# A nanobody against a DUF2442 domain-containing protein

A loop tyrosine stands out on the surface of this target, a DUF2442 domain-containing protein from Gammaproteobacteria. Nearby runs a strand in which hydrophobic side chains mingle with acidic ones. The binder is a 123-residue nanobody, numbered sequentially along its chain rather than by an antibody scheme. All structures and binding effects here are computed, and none has been tested by experiment.

Target sequence: MKLQAFEHKKQYVFVLEFEDHSRVEADLSSLLADYVEPSAIKTAQIDPDWGCLMFKDGMVDIEPKTLYKFAMKNQ

Starting nanobody: QVQLVESGGGLVQAGGSLRLSCAASGFISSNAVDGWYRQAPGKEREFVAAIDRAVGLRYYADSVKGRFTISRDNAKNTVYLQMNSLKPEDTAVYYCAVREGGGPVREEDYDYWGQGTQVTVSS

The two are predicted to dock like this:
């Protein structure tokens, strides 16, 4: 399940839109905080080939299926 | 009694692709970090990629980002390294490793290591 778009709200809170057109606001802190420091959150991008949320110019990313399952469970 | 076995190494021309596998036997919790490291002759072993099983977060060395992808098949208890756009400088023995427990991990913190598989990239 690929990520199509996102909007960063604050801290680790994102609005996520997936290829199935679902749109969810989720706090991603439990996924990201150990690996992405607050100052690096602004580096968020979508990898156009893999459809993953990535940070630090591709050094860190999240499996799309894991992000989707997390977002649906924690909405 | 955890054993890690790498496979998929070999000889490939520059620009080519290889997919490495690391099959685990024995019990490892679902809360672990899988890693790939490599060591070229005369050099220290260096980090390549890691995946945190619980959160699905993947982390890559700067030298391989955009070219290599780590992934995991939980049903097969196997971690993969897809290596694209290979360069002669990617030539090394590649090792997989597992640390029980989630979160960031340093090389010295891994609990289990494989014996390695050779990757040779010819120009």
């Amino acid at each position: 399940m690929k990520l199509q778009a996102f909007e960063h709200k604050k801290q680790y809170v994102f609005v996520l839109e997936f290829e199935d057109h679902s749109r969810v606001e989720a706090d991603l802190s439990s996924l990201l905080a150990d690996y992405v420091e607050p100052s690096a959150i602004k580096t968020a991008q979508i990898d156009p080939d893999w459809g993953c949320l990535m940070f630090k110019d591709g050094m860190v990313d999240i499996e799309p299926k894991t992000l989707y399952k997390f977002a649906m469970k924690n909405q | 009694q955890v054993q890690l076995v790498e496979s998929g190494g070999g000889l490939v021309q520059a620009g080519g692709s290889l997919r490495l596998s690391c099959a685990a036997s024995g019990f490892i919790s679902s809360n672990a970090v899988d890693g790939w490291y490599r060591q070229a002759p005369g050099k220290e072993r260096e980090f390549v990629a890691a995946i945190d099983r619980a959160v699905g977060l993947r982390y890559y060395a700067d030298s391989v980002k955009g070219r290599f992808t780590i992934s995991r098949d939980n049903a097969k208890n196997t971690v993969y390294l897809q290596m694209n756009s290979l360069k002669p400088e990617d030539t090394a023995v590649y090792y997989c490793a597992v640390r029980e427990g989630g979160g960031p991990v340093r090389e010295e913190d891994y609990d289990y290591w494989g014996q390695g598989t050779q990757v040779t990239v010819s120009s």

In the starting model, that tyrosine, target Tyr35, lies against both CDR2 and CDR3. The nanobody's CDR2 and adjoining framework also form backbone hydrogen bonds with target Met59, Asp61 and Glu63. Each design makes one nanobody mutation in the best design so far and is compared with it.

## Design 1: p.Gly103Tyr

Gly103, in CDR3, hydrogen-bonds through its backbone to target Tyr35. With tyrosine in its place, predicted binding is reduced, and the mutation is dropped. The model gives no reliable placement of the nanobody, so new contacts cannot be assigned. A large ring may not fit where the backbone comes so close to the target.

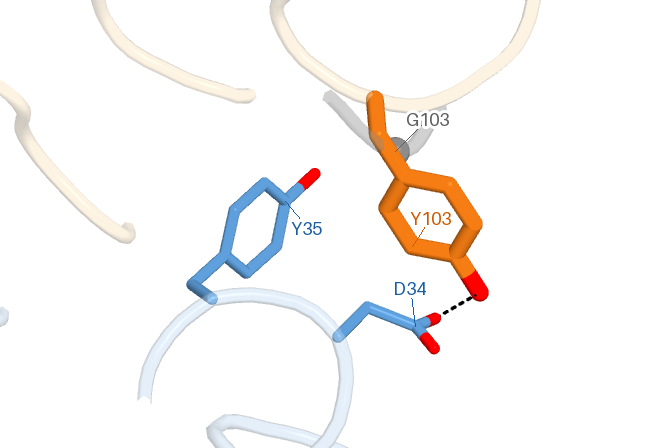
The p.Gly103Tyr mutation near target Asp34 and Tyr35, with the old side chain in gray, the new one in orange and target residues in blue. In every panel, a dashed line is a polar contact in that particular model; the description keeps to bonds found in a majority of the models.

## Design 2: p.Val55His

Val55 of CDR2 rests against target Leu31, in a helix. Histidine here is predicted to be damaging, so valine stays. The complex cannot be modeled with confidence, but a larger, polar ring is plausibly a poor partner for leucine.

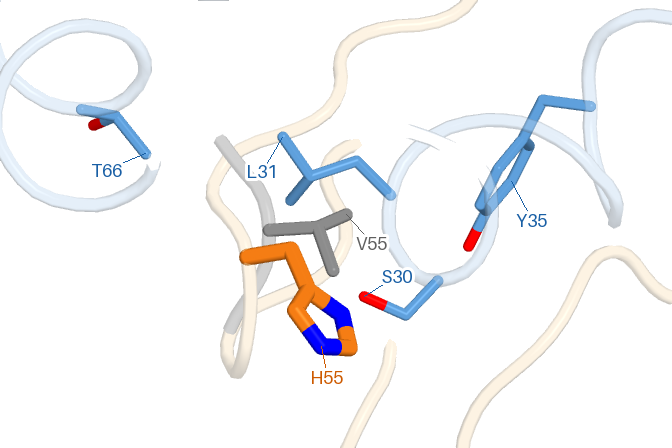
The p.Val55His mutation with target Ser30, Leu31, Tyr35 and Thr66.

## Design 3: p.Asp52Glu

Asp52, also in CDR2, both touches target Tyr35 and hydrogen-bonds to it. The glutamate variant is expected to be a weaker binder and is set aside. Its position on the target is uncertain. Since the charge is conserved, the extra methylene may carry the carboxylate beyond its hydrogen-bonding position.

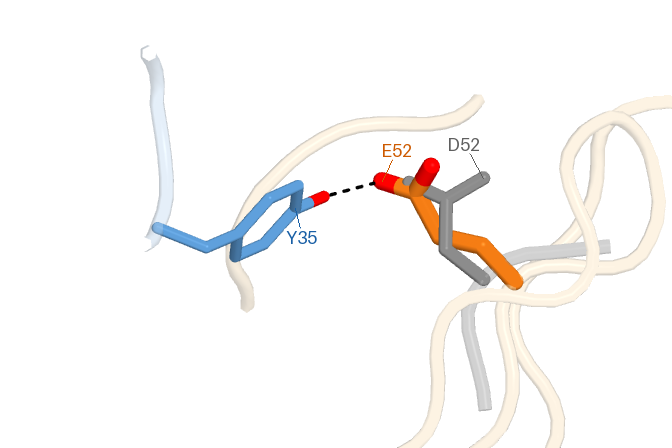
The p.Asp52Glu mutation beside target Tyr35.

## Design 4: p.Tyr59Arg

Tyr59 of CDR2 lies against target Met59 and Val60. Predicted affinity increases with arginine, and this becomes the best design so far. The new side chain contacts target Tyr35 instead. Elsewhere, nanobody Leu57 reaches target Ile62, and nanobody Asp62 meets target Met59. Replacing the rigid ring may let this stretch settle more closely, with arginine's long chain lying against the target tyrosine.

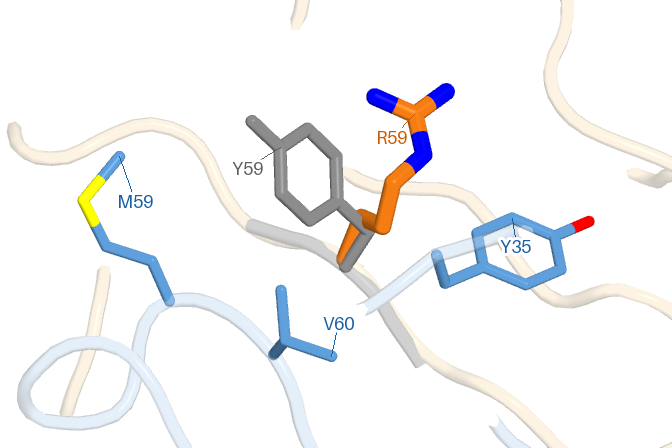
The p.Tyr59Arg mutation among target Tyr35, Met59 and Val60.

## Design 5: p.Gly103Tyr

Tyrosine again replaces Gly103, whose backbone bonds to target Tyr35, this time with Arg59 present. Predicted binding is greatly reduced, and glycine is retained. Once more no dependable arrangement emerges, suggesting that the change in CDR2 has made no room for a ring in CDR3.

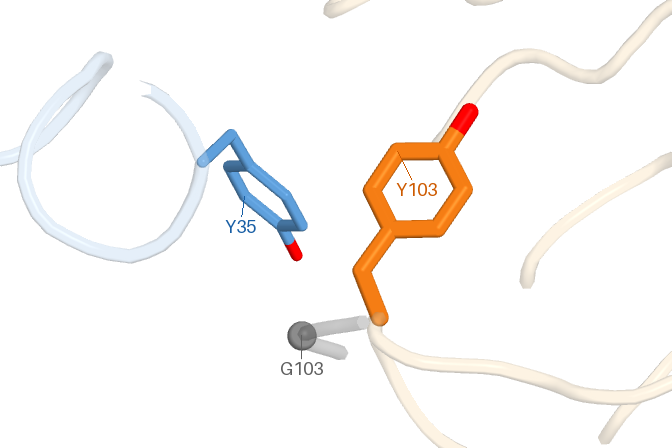
The p.Gly103Tyr mutation next to target Tyr35.

## Design 6: p.Ile51Phe

Ile51 of CDR2 touches target Glu63. Phenylalanine is predicted to be highly advantageous and joins Arg59 in the best design so far. The ring touches the same glutamate, while nanobody Leu57 loses target Ile62 and nanobody Arg58 loses target Glu63. These contacts do not explain the gain, though the larger side chain might brace CDR2 in a favorable shape.

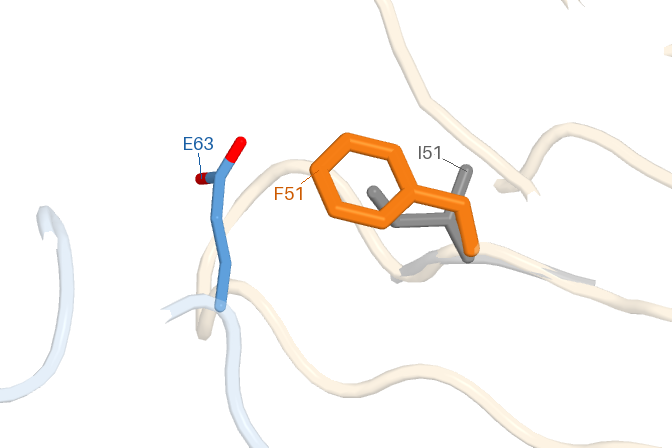
The p.Ile51Phe mutation beside target Glu63.

## Design 7: p.Gly103Val

Valine puts a branched side chain on Gly103, the backbone hydrogen-bond partner of target Tyr35. Predicted affinity decreases sharply, and the mutation is discarded.

Val103 touches Tyr35, but the hydrogen bond is gone, and neighboring Pro104 leaves target Asp34 and Tyr35. Nanobody Lys65 also loses a hydrogen bond to the backbone of target Asp57, although nanobody Leu57 regains target Ile62. The added bulk probably displaces the CDR3 loop.

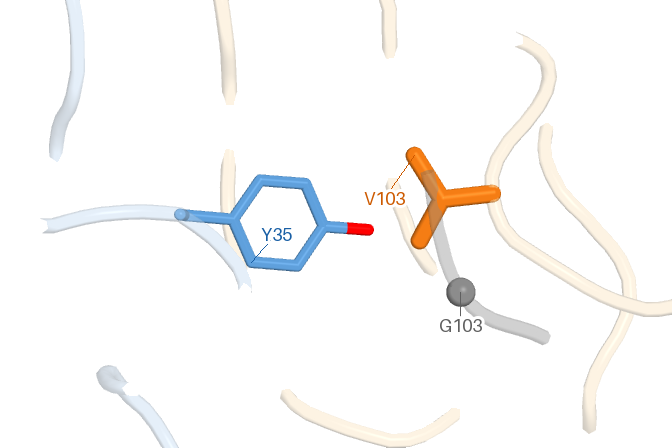
The p.Gly103Val mutation against target Tyr35.

## Design 8: p.Arg58Met

Arg58 of CDR2 lies against target Asp61, joined to it by a backbone hydrogen bond and a salt bridge. The methionine variant is expected to be a much weaker binder, so arginine remains. Met58 keeps the backbone bond and touches target Asp61, Ile62 and Glu63, but cannot form the salt bridge. Broader contact apparently fails to replace charge pairing on this acidic surface.

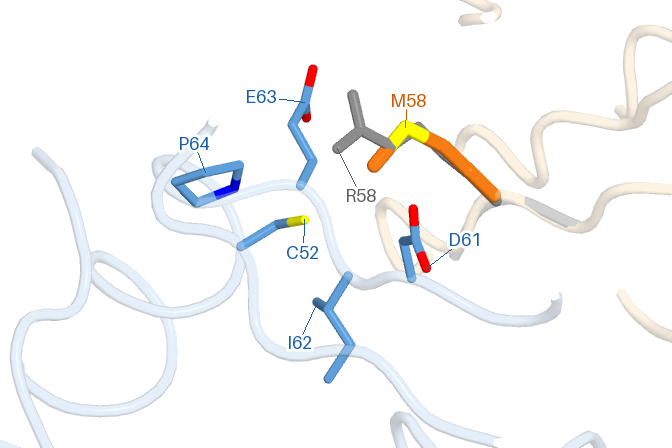
The p.Arg58Met mutation with target Asp61, Ile62 and Glu63.

## Design 9: p.Gly103Ser

Serine adds only a small polar group to Gly103, whose backbone bonds to target Tyr35. The mutation is predicted to be severely damaging and is not kept.

Like valine, serine touches Tyr35 while the backbone bond and the Pro104 contacts disappear. A new contact between nanobody Thr69 and target Trp50 does not compensate. Small, branched and aromatic replacements all fare poorly, which suggests that the loop needs glycine's minimal size or its backbone freedom.

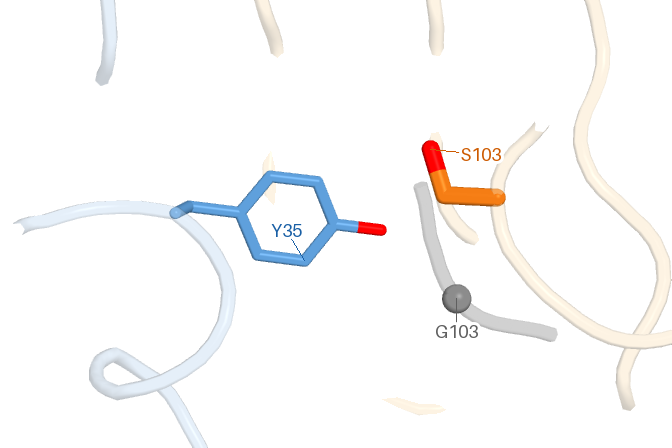
The p.Gly103Ser mutation beside target Tyr35.

## Design 10: p.Arg58Tyr

Tyrosine replaces Arg58, the salt-bridge partner of target Asp61. Predicted affinity decreases steeply, and the best design so far stands. The modeled placement is too uncertain to read contacts from. Like methionine, tyrosine lacks a positive charge, and its rigid ring may also fit poorly.

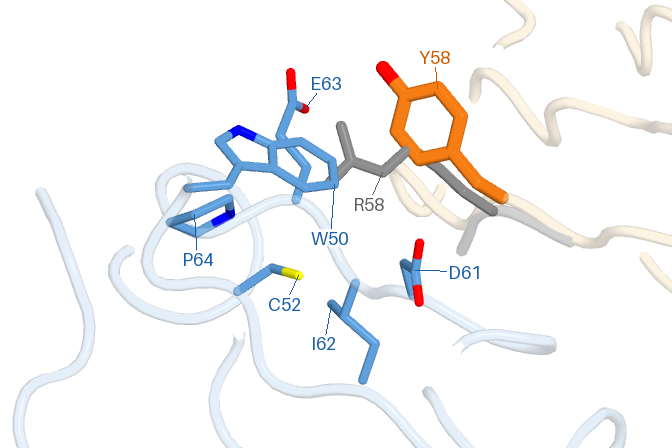
The p.Arg58Tyr mutation near target Trp50, Asp61 and Glu63.

## Design 11: p.Asp52Ile

Isoleucine takes the place of Asp52, which touches and hydrogen-bonds to target Tyr35. Predicted binding is much reduced, so aspartate stays. No trustworthy complex results, but an isoleucine side chain cannot form that bond. Together with the glutamate result, this suggests a need for a polar group at just the right reach.

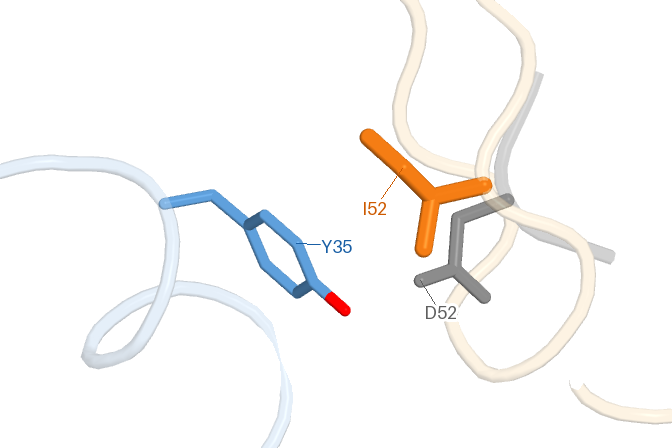
The p.Asp52Ile mutation next to target Tyr35.

## Design 12: p.Leu57Ile

Leu57 of CDR2 sits against target Tyr35 and Val60. The isoleucine variant is expected to be a stronger binder, and Ile57 is carried forward with Phe51 and Arg59.

It keeps Tyr35 and trades Val60 for target Ile62. Branching nearer the backbone may fit this hydrophobic patch better and favor an extended chain. Reaching Ile62 is unlikely to be the whole reason, since leucine loses that contact in design 6 even as predicted binding improves.

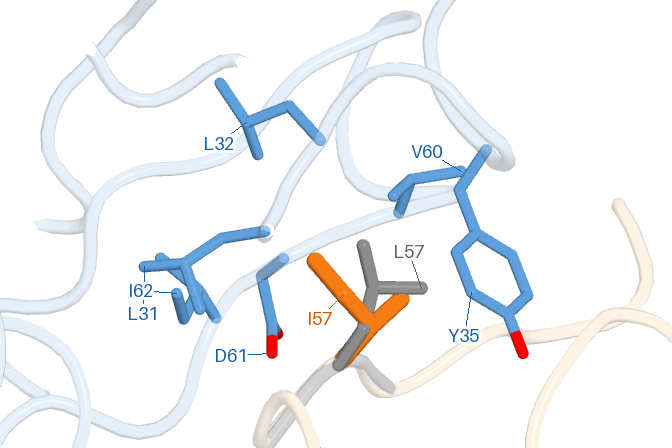
The p.Leu57Ile mutation among target Tyr35, Val60 and Ile62.

## Design 13: p.Gly56Asp

Gly56 of CDR2 shares a backbone hydrogen bond with target Glu63. Aspartate is predicted to be very damaging and is not adopted.

The backbone bond survives, and Asp56 touches and hydrogen-bonds to target Thr66. However, its carboxylate lies close to that of Glu63, and nanobody Phe51 loses contact with the glutamate. Repulsion probably outweighs the new bond, and the loss of glycine's flexibility may add to the cost.

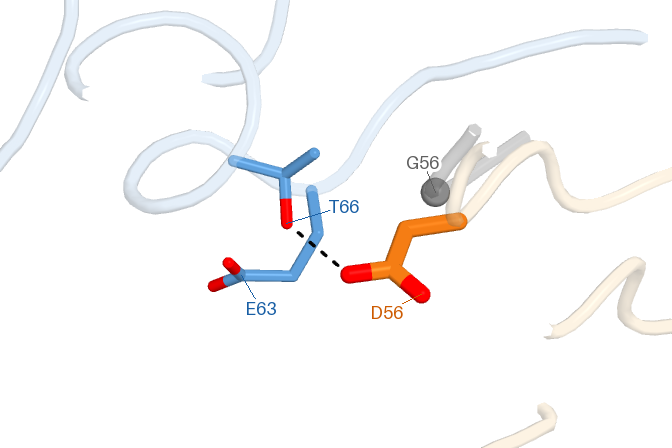
The p.Gly56Asp mutation with target Glu63 and Thr66.

## Design 14: p.Arg58Lys

Lysine preserves the positive charge with which Arg58 pairs with target Asp61. Predicted affinity decreases, and arginine is retained.

Lys58 still touches Asp61 and keeps the backbone bond, and nanobody Ile57 picks up target Val60, but the salt bridge is absent. Charge alone seems insufficient: arginine's longer reach and broad guanidinium group probably let it engage the carboxylate.

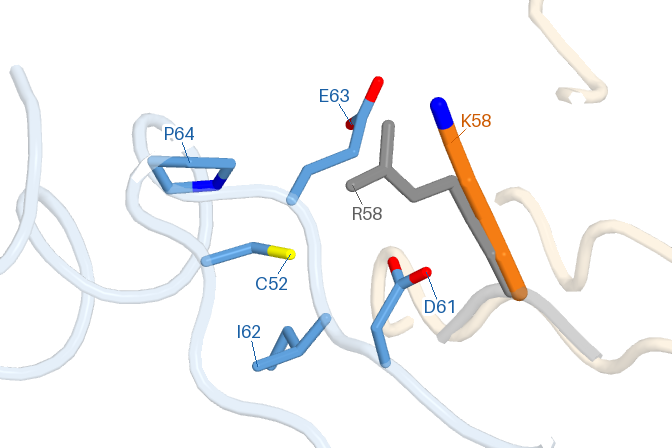
The p.Arg58Lys mutation near target Asp61, Ile62 and Glu63.

## Design 15: p.Arg59Met

Methionine replaces Arg59, which lies against target Tyr35. Predicted binding is essentially unchanged, and with no gain the design keeps arginine. Met59 of the nanobody touches the same tyrosine, implying that this position relies on side-chain packing more than on charge.

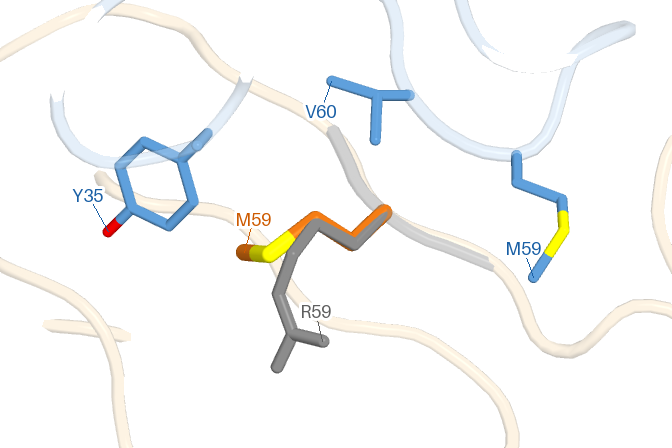
The p.Arg59Met mutation with target Tyr35, Met59 and Val60.

## Design 16: p.Arg59Ile

Isoleucine brings a shorter, branched side chain to the contact between Arg59 and target Tyr35. It is predicted to be tolerated but no better, so arginine stays. Ile59 also touches Tyr35. The gain in design 4 may therefore come from removing the nanobody's tyrosine or from contacting the target's, rather than from anything unique to arginine.

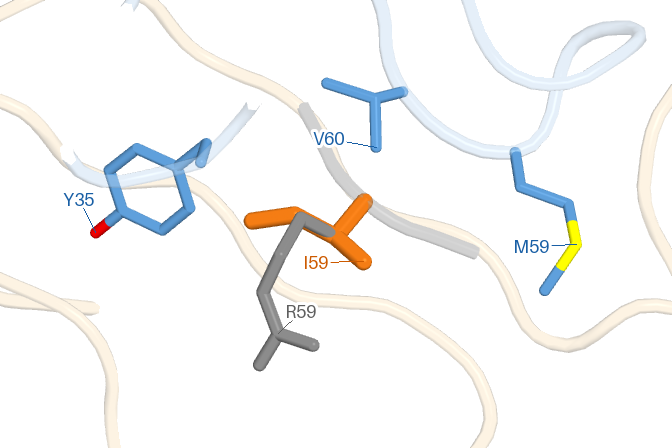
The p.Arg59Ile mutation with target Tyr35, Met59 and Val60.

## The resulting nanobody

The best overall is design 12, which carries p.Ile51Phe, p.Leu57Ile and p.Tyr59Arg, all in CDR2. It is expected to be a much stronger binder than the starting nanobody, and its interface is modeled with confidence.

Final sequence: QVQLVESGGGLVQAGGSLRLSCAASGFISSNAVDGWYRQAPGKEREFVAAFDRAVGIRRYADSVKGRFTISRDNAKNTVYLQMNSLKPEDTAVYYCAVREGGGPVREEDYDYWGQGTQVTVSS

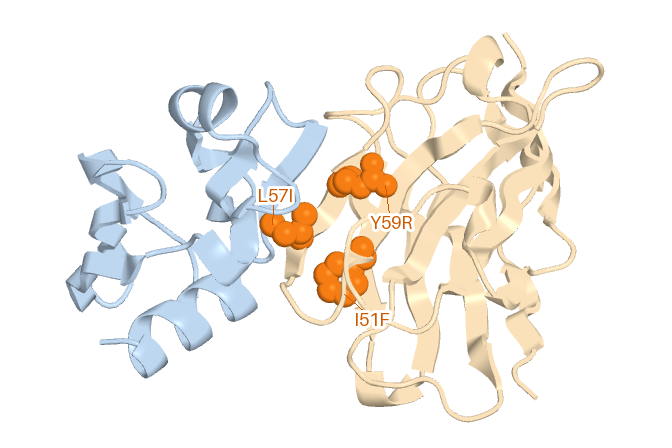
The whole final complex, with the target in pale blue, the nanobody in pale orange and the side chains that differ from the start as orange spheres.

## What this target wants from a binder

The predictions favor surrounding target Tyr35. On the nanobody, this means the short, hydrogen-bonding Asp52, the branched hydrophobe Ile57, and Gly103, whose backbone bonds to the tyrosine while Pro104 rests alongside. At position 59, arginine, methionine and isoleucine serve about equally.

Along the target's strand, the models favor backbone pairing through nanobody Gly56, Arg58 and Tyr60, with arginine specifically for the salt bridge to target Asp61. Phenylalanine is preferred at nanobody position 51, for unclear reasons, and valine over histidine at 55, against target Leu31. Nanobody Lys65 forms a salt bridge with target Asp57, though its importance is untested.

The predictions disfavor adding a side chain at position 103, a longer or nonpolar residue at 52, an acid at 56 beside target Glu63, and replacing Arg58, even with lysine.